Variants of a minibinder against a CENP-V/GFA domain-containing protein

The target was a CENP-V/GFA domain-containing protein from Burkholderiales, or possibly one domain of it: MTRAAPTTFSIRCYCSAVSLQADAPPTSVVHCHCGQCRRLSGAAFTTWVSFPRAALATGSHEALSAFRATPNVRRHFCRICGCHVFSEDARLPTILGVPAGALGDGSPELRPSAHYFVDHRAAWHALGDELPRFGGESGVEPSAASRNSR

The starting design was a minibinder of 69 residues: MSKAVRKWYDYIHSQFFLSIADPEMFREILKDYYEEFLKENDLSDEEREKVYEKYLIILEVYVKHLESQ

Folding the sequences together gives this model.
């Protein structure tokens, strides 16, 4: 009998000194183009994969360190290889955000739902998908193209 | 954009990309952030009115979008 595809997500840093596993699907997958996300990741945007905290099981974690990006947001990274593994917001204690790059190659397929802060996107990167785009002053206002969809 | 409004947007922006999809939860958290922001910043009456207007715009535009999902 063929086994069903895995329903767990393997999360790890580059050197494997930090690992986590999620036993439930993410509650949200979104692309954030804000300046903080671009600067802290060194990439054109961060794809955030949000999991319920209760769904996460910690593996190896002794190499975890944390950076306080804002008064309420901590970014957890491996102090050996520097890899960002997850972030948390103290005001949202039931949710952890995992950068999609920390997911293992065998993880279930992700379904991103939208781009946020799209007006801050890198000038050197062109978006090639048809996902809804949100921007404006707040970063979360529907774009003119999204509002005009038929 | 006034300095106070920019500060307000910087204060709240991380909440959206950590992905609150529940409109009721989003509304409650945004209200808590607005109240905390007012406590932590000594705003003039004019600055408070401008920030309040931007807070209401997010509720009007984005929360209604979440509710339509």
């Amino acid at each position: 009998m063929t086994r069903a595809a895995p329903t767990t997500f393997s999360i790890r840093c580059y050197c494997s000194a930090v690992s986590l596993q999620a036993d439930a699907p993410p509650t949200s997958v979104v692309h954030c183009h804000c300046g903080q996300c671009r600067r802290l990741s060194g990439a054109a945007f961060t794809t955030w994969v949000s999991f319920p905290r209760a769904a996460l099981a910690t593996g190896s974690h002794e190499a975890l360190s944390a950076f306080r990006a804002t008064p309420n947001v901590r970014r957890h990274f491996c102090r050996i290889c520097g890899c960002h593994v997850f972030s948390e917001d103290a005001r949202l204690p039931t949710i952890l955000g995992v950068p999609a790059g920390a997911l293992g190659d065998g993880s279930p397929e992700l379904r991103p739902s939208a781009h946020y802060f799209v007006d801050h996107r890198a000038a050197w990167h062109a978006l090639g998908d048809e996902l809804p785009r949100f921007g404006g002053e707040s970063g979360v206002e529907p774009s003119a193209a999204s509002r005009n969809s038929r | 954009m006034s300095k106070a409004v920019r500060k307000w947007y910087d204060y709240i922006h991380s909440q959206f990309f950590l992905s609150i999809a529940d409109p009721e939860m989003f509304r409650e958290i945004l209200k808590d952030y607005y109240e905390e922001f007012l406590k932590e910043n000594d705003l003039s009456d004019e600055e408070r009115e401008k920030v309040y207007e931007k807070y209401l715009i997010i509720l009007e535009v984005y929360v209604k979008h979440l509710e339509s999902q």

All structures and changes in binding described here were predicted by computation, and none was measured.

The first design carried S19N, in a binder loop, and was predicted to be neutral. Ser19 had only grazed target Ser50, whereas the longer asparagine lay against target Ser28 and Ser50 and hydrogen-bonded to both. The new bonds may have done little more than repay the cost of taking polar groups out of water. The starting design remained the incumbent, the best so far and the basis for further mutations.

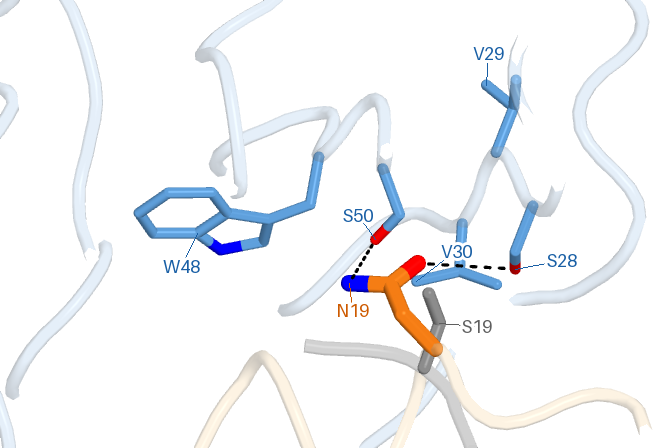
S19N is shown with the old side chain in gray, the new one in orange and target Ser28, Val29, Val30, Trp48 and Ser50 in blue. Dashes in these pictures mark polar contacts in a single prediction; only those that persist from model to model count as bonds in the text.

Y11R in the first helix and M25I in the second were together predicted to be deleterious. Tyr11 and Met25 had made only marginal contact with target Arg91 and Leu92, respectively, yet the mutant could not be placed reliably on the target. Repulsion between the new arginine and target Arg91 was a possible cause, although neither mutation was tested alone.

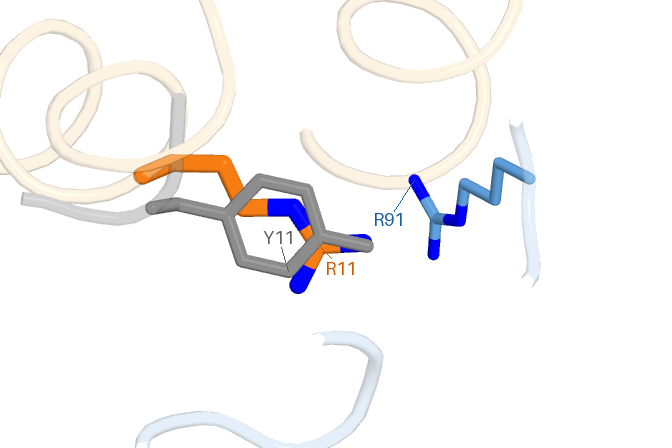
Y11R is shown beside target Arg91.

Y33F, in the second helix, was predicted to be beneficial. Removing the hydroxyl cost a hydrogen bond to target Asp89, but the ring still rested against target Arg91. The binder shifted, and its Phe16 gained contacts with target Trp48, Ser87 and Glu88. Releasing the polar contact may have let the loop settle more closely onto the target's strands. This design became the incumbent.

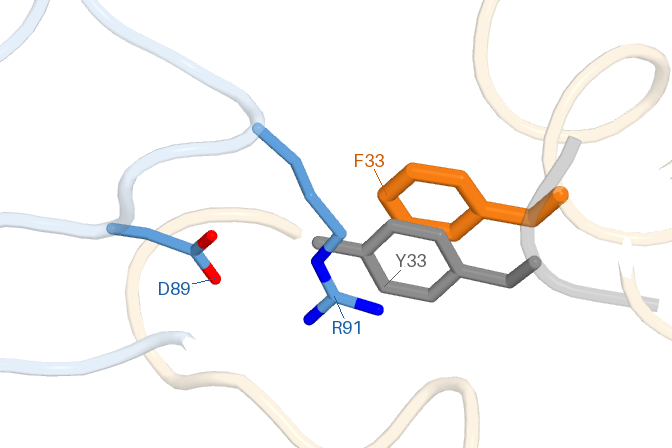
Y33F is shown with target Asp89 and Arg91.

At the binder's amino terminus, M1A was predicted to be neutral. Methionine had lain against target Glu137, which alanine scarcely reached. The incumbent's hydrogen bonds from Tyr9 to target Glu137 and from Ser19 to target Ser50 also disappeared, suggesting that none of these interactions contributed much. Met1 was retained.

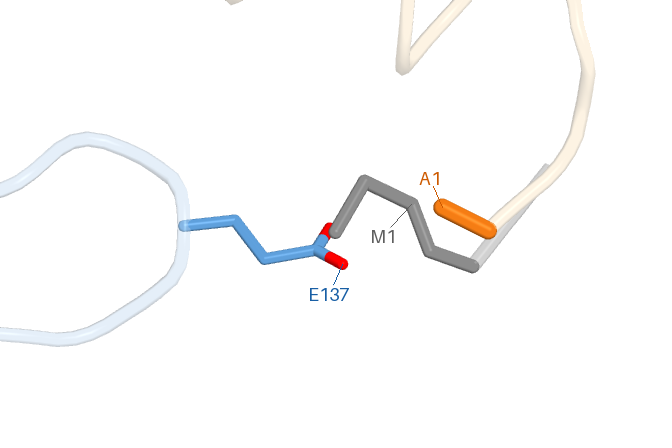
M1A is shown next to target Glu137.

The loop mutation F17K was predicted to be deleterious. Phe17 had only brushed target Leu92, while lysine hydrogen-bonded to target Gln36 and lay against Trp48. However, the binder moved, so that its Gln15 lost contact with target Trp48 and its Phe16 with both Trp48 and Ser87. The lysine's contacts apparently came at the expense of more useful ones made by its neighbours.

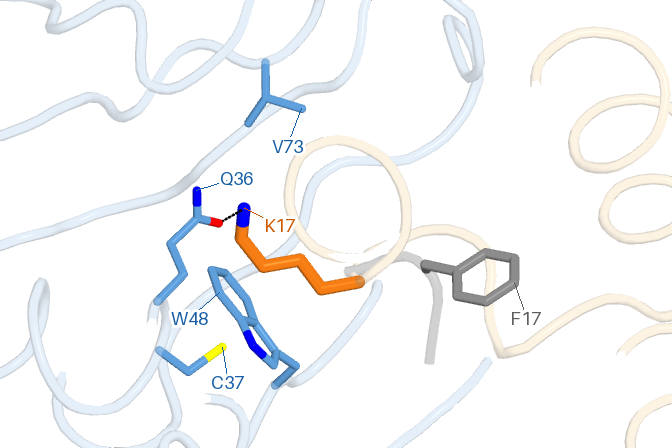
F17K is shown with target Gln36, Cys37, Trp48 and Val73, the old binder laid onto the new pose.

A design combining Y9F in the first helix with K54R in the third was predicted to be deleterious. Phe9 stayed against target Glu137 and Ser138 but lacked the tyrosine's hydrogen bond to Glu137. Arg54 kept the lysine's salt bridge to target Glu137 and added one to Glu141, while binder Phe16 gained contact with target Leu96. These mostly favorable-looking changes did not explain the outcome.

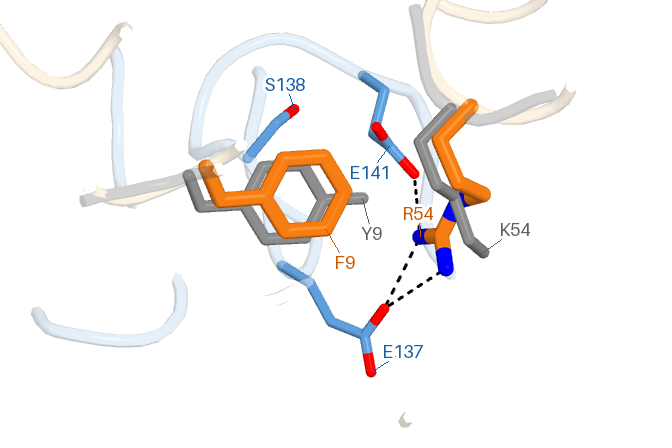
Y9F and K54R are shown with target Glu137, Ser138 and Glu141.

The adjacent loop mutations Q15R and F16I were predicted to be strongly deleterious. In the incumbent, Gln15 lay on target Trp48, and Phe16 spread across target Trp48, Ser87, Glu88, Asp89 and Gly97. No dependable arrangement of the mutant complex emerged. A long, charged side chain at position 15 or a poor fit of isoleucine at 16 could have disturbed this patch, but their effects could not be separated.

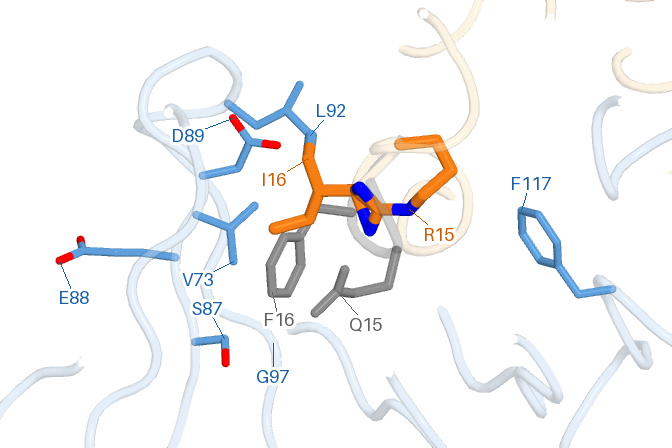
F16I and Q15R are shown with target residues including Val73, Ser87, Glu88, Asp89 and Gly97.

In the third helix, H65F was predicted to be neutral. Histidine had hydrogen-bonded to target Tyr116 and packed against Phe134, and phenylalanine preserved only the packing. Either that bond mattered little or the more hydrophobic ring made up for it. The incumbent kept His65.

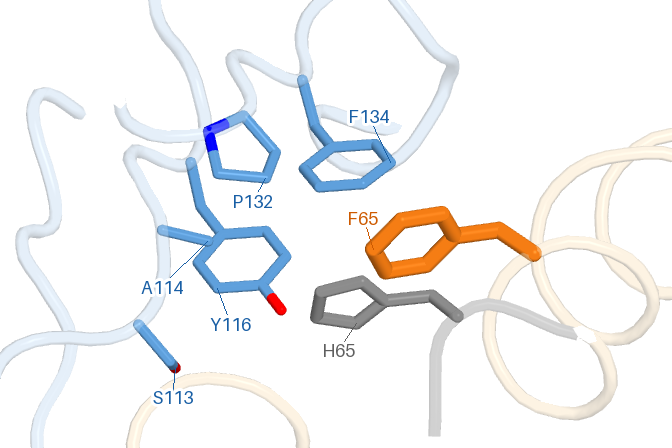
H65F is shown among target Ser113, Ala114, Tyr116, Pro132 and Phe134.

Pairing S19E in the loop with I58A in the third helix was predicted to be deleterious. Glu19 kept the serine's hydrogen bond to target Ser50, added one to Thr27 and touched Ile95. Alanine gave up the packing of Ile58 against target Ser138 and Val140. Binder Leu18 and Tyr62 also parted from target Phe117 and Tyr116, respectively, although binder Val61 gained contact with target Glu141. The lost packing plausibly outweighed these gains, but neither mutation could be blamed alone.

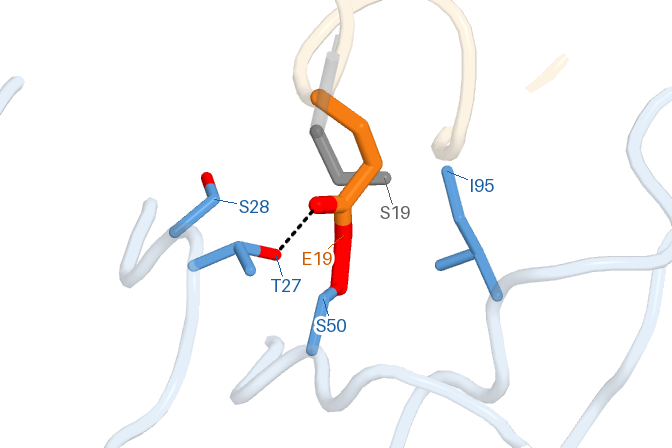
S19E is shown with target Thr27, Ser28, Ser50 and Ile95.

When Y9F was combined with K54E, the design was predicted to be neutral and was not retained. Phe9 again packed without the hydrogen bond to target Glu137, and Glu54 lost the salt bridge to that residue without finding a stable partner. Both polar interactions therefore seemed dispensable. Alongside Phe9, glutamate at position 54 fared better than arginine had, the reverse of what the nearby acidic target residues would suggest.

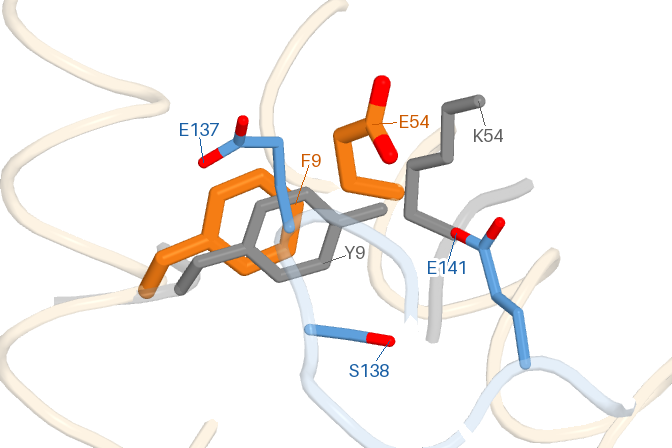
Y9F and K54E are shown near target Glu137, Ser138 and Glu141.

The single loop mutation S19L was predicted to be strongly deleterious. Ser19 had hydrogen-bonded to target Ser50, and with leucine the binder's position became uncertain. Since asparagine had been tolerated here, added size alone was an unlikely cause. More probably, a branched nonpolar side chain was ill suited to the hydroxyls and backbone groups of the target's strands.

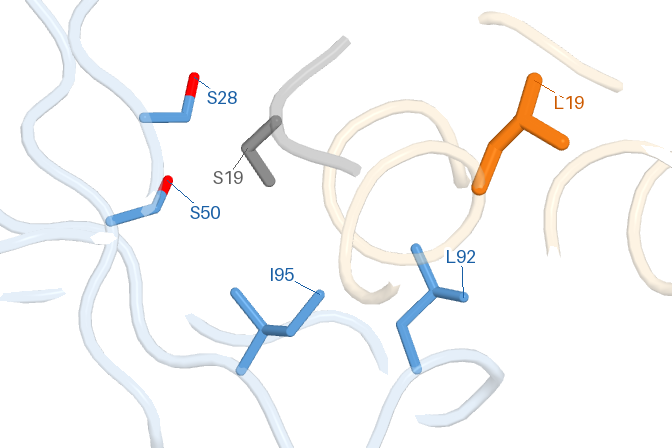
S19L is shown with target Ser28, Ser50, Leu92 and Ile95, the variant laid onto the earlier design's pose.

Q15S, in the same loop, was predicted to be neutral. The short serine kept only a trace of the contact that Gln15 had made with target Trp48, so the glutamine's packing on the indole ring appeared to be worth little. The incumbent was unchanged.

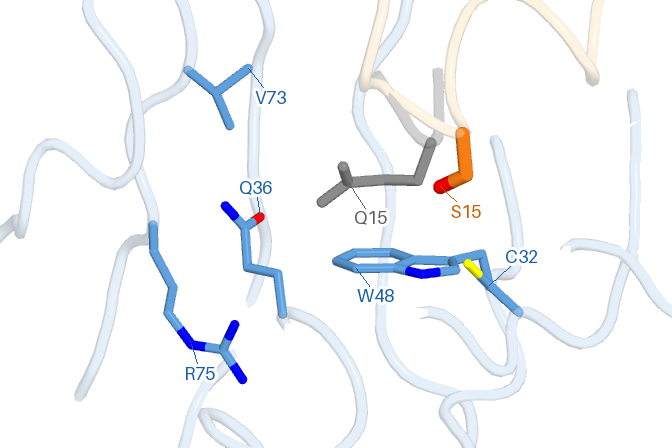
Q15S is shown with target Cys32, Gln36, Trp48, Val73 and Arg75.

Together, M1Y and I58H were predicted to be deleterious. Tyr1 lay against target Glu137 as methionine had, while His58 kept the isoleucine's contact with target Ser138 but not with Val140. Binder Gln15 gained contact with target Cys37, but Tyr9 and Lys54 lost their polar links to target Glu137, and Tyr62 its hydrogen bond to target Tyr116. As with I58A, the result hinted that hydrophobic contact with target Val140 mattered, though both designs carried a second mutation.

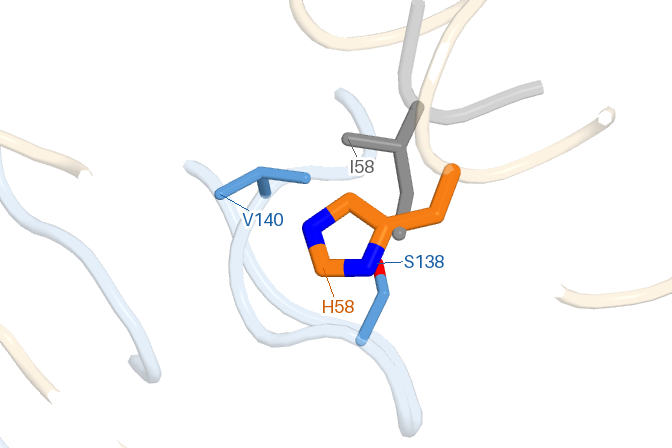
I58H is shown beside target Ser138 and Val140.

Q15R in the loop, with F33L in the second helix, was predicted to be strongly deleterious. Gln15 and Phe33 had rested on target Trp48 and Arg91, respectively, and the mutant had no well-defined binding position. Leucine lacked the flat face that a ring offers to an arginine. Both designs containing Arg15 had also fared very poorly, which cast suspicion on that residue without isolating its effect.

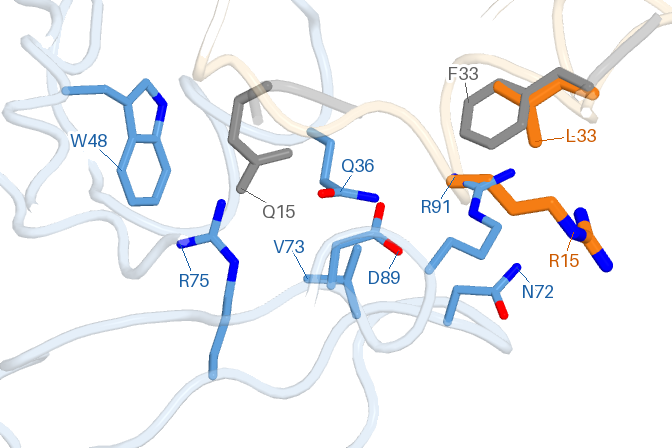
Q15R and F33L are shown with target residues including Trp48, Arg75, Asp89 and Arg91, the variant laid onto the earlier design's pose.

The design carrying Y9V and F17Q was predicted to be strongly deleterious. Tyr9 had engaged target Glu137 and Ser138, whereas Phe17 had hardly reached target Leu92. The modelled complex was too uncertain for new contacts to be assigned. Removing both rings may have cost packing at the interface or within the binder, and valine is also a relatively poor helix former.

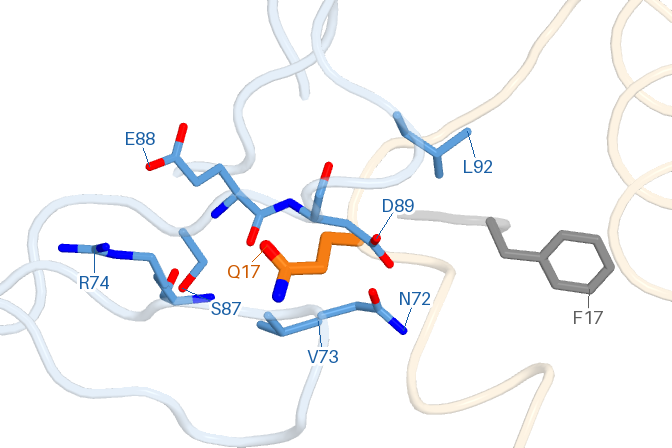
F17Q is shown with target residues including Val73, Glu88 and Leu92, the variant laid onto the earlier design's pose.

The loop mutations Q15P and F16V were together predicted to be strongly beneficial. Pro15 kept the contact with target Trp48 and added Val73. Val16 left target Trp48, Ser87 and Gly97, stayed against Glu88 and Asp89, and reached Leu92 and Ile95. Binder Phe17 and Phe33 now also packed against target Leu92, and Ile20 against target Ile95, although Leu18 lost contact with target Tyr116 and Ser19 its hydrogen bond to target Ser50. Proline and valine both restrict the backbone, so the pair may have held the loop in a shape that matched these hydrophobic residues. The design became the incumbent, with Y33F carried along.

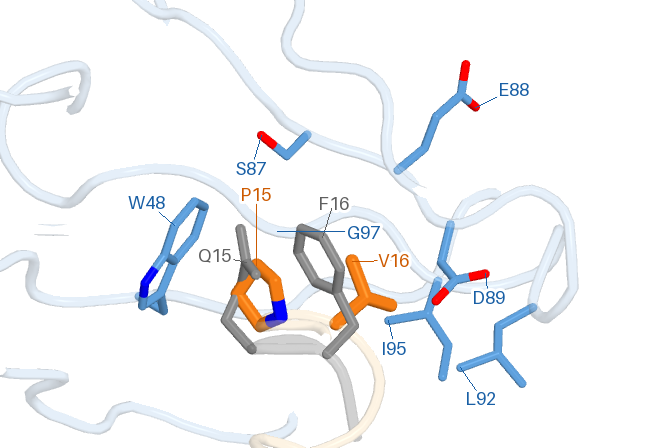
F16V and Q15P are shown with target residues including Trp48, Glu88, Asp89, Leu92 and Ile95.

On this background, V16Q with F17L was predicted to be neutral and was not carried forward. Gln16 preserved the valine's contacts and hydrogen-bonded to the backbone of target Ser87, while Leu17 largely withdrew from target Leu92. Binder Leu18 exchanged target Phe117 for Tyr116, and Val61 gained target Glu141, but Pro15 lost target Val73 and Ser19 its backbone hydrogen bond to target Ser28. The gains and losses seemed to cancel.

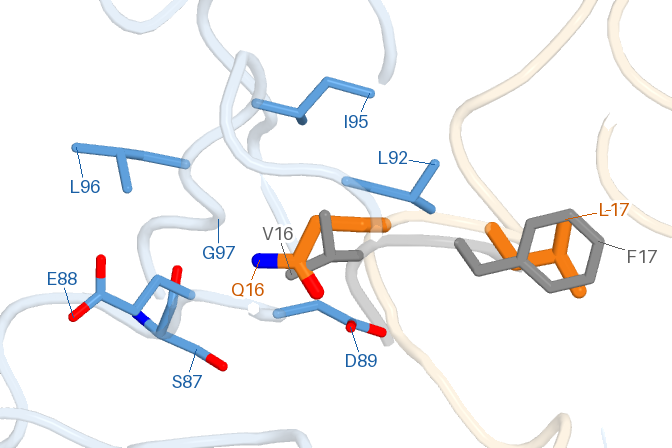
V16Q and F17L are shown with target residues including Ser87, Glu88, Asp89, Leu92 and Ile95.

Combining S19N in the loop with Y62Q in the third helix was predicted to be beneficial, and the design became the incumbent. Where Ser19 had offered only a backbone hydrogen bond to target Ser28, Asn19 bonded to target Ser28 and Ser50 and to the backbone of Ser28, Val29 and Trp48, and its packing extended to Val30. Gln62 kept the tyrosine's interactions with target Tyr116 and Val140 and added a hydrogen bond to the Val140 backbone, while contact with target Phe134 passed to binder Val61. Binder Tyr9 and Lys54 lost their polar links to target Glu137, and Ile20 loosened from target Ile95. Because S19N had been neutral in the starting design, the gain could have come from Gln62, from a better fit of asparagine in the altered loop, or from both.

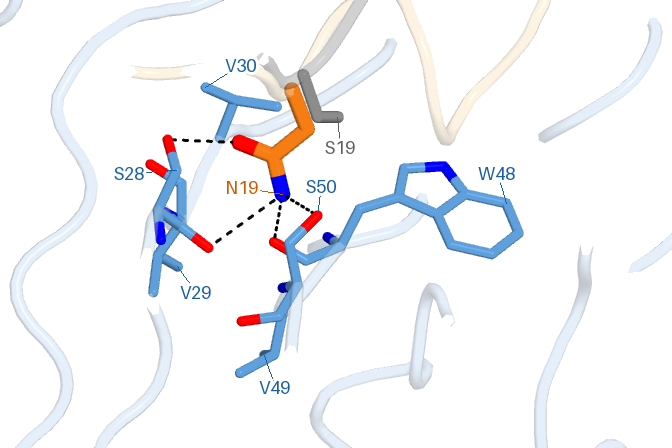
S19N is shown with target Ser28, Val29, Val30, Trp48, Val49 and Ser50.

The loop mutation I20L was predicted to be neutral and was not adopted. Ile20 had only skimmed target Ser28, Leu92 and Ile95, and leucine was similarly loose against Ser28 and Ile95, while binder Leu18 gained contact with target Val140. Exchanging similar hydrophobic side chains at the rim of the interface apparently mattered little.

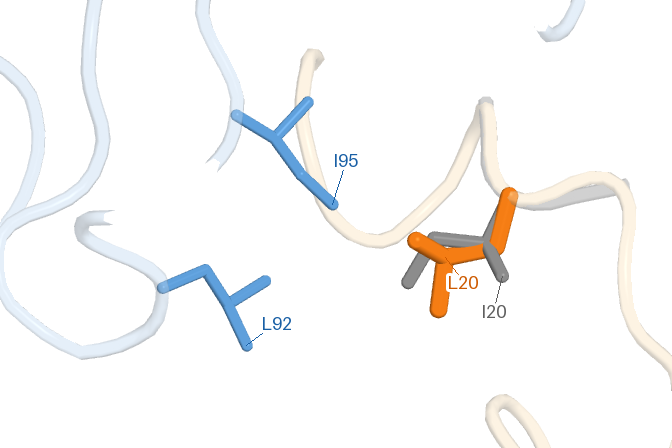
I20L is shown near target Leu92 and Ile95.

The best design overall carried Q15P, F16V, S19N, Y33F and Y62Q, which together were predicted to be strongly beneficial relative to the start, and its interface was modelled with confidence. Its sequence was: MSKAVRKWYDYIHSPVFLNIADPEMFREILKDFYEEFLKENDLSDEEREKVYEKYLIILEVQVKHLESQ

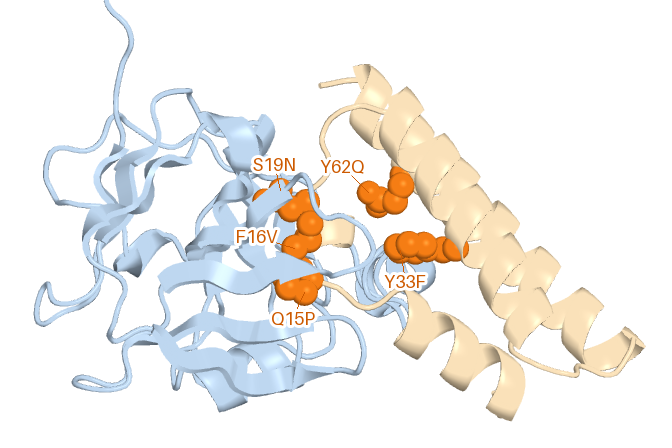
The whole final complex is shown with the target in pale blue, the binder in pale orange and the side chains that differ from the start as orange spheres.

Taken together, the predictions favored a binder loop fitted closely to the target's strands. They preferred the pair of Pro15, against target Trp48 and Val73, and Val16, against target Leu92 and Ile95, although glutamine at 16 was tolerated alongside Leu17. Position 19 suited a small, uncharged polar side chain able to bond around target Ser28 and Ser50, and position 33 a ring without a hydroxyl against target Arg91. In the third helix, the favored arrangement was a hydrophobic Ile58 on target Val140, Gln62 (together with Asn19) bonding to target Tyr116 and the Val140 backbone, and a ring at 65 beside target Phe134.

The predictions disfavored lysine at binder position 17 and leucine at 19. Less certainly, since the evidence came from paired mutations, they also disfavored arginine at 15, alanine or histidine at 58, and loss of the rings at both 9 and 17. Salt bridges and hydrogen bonds to target Glu137 appeared expendable, and were not worth gaining at the cost of packing in the loop or the third helix.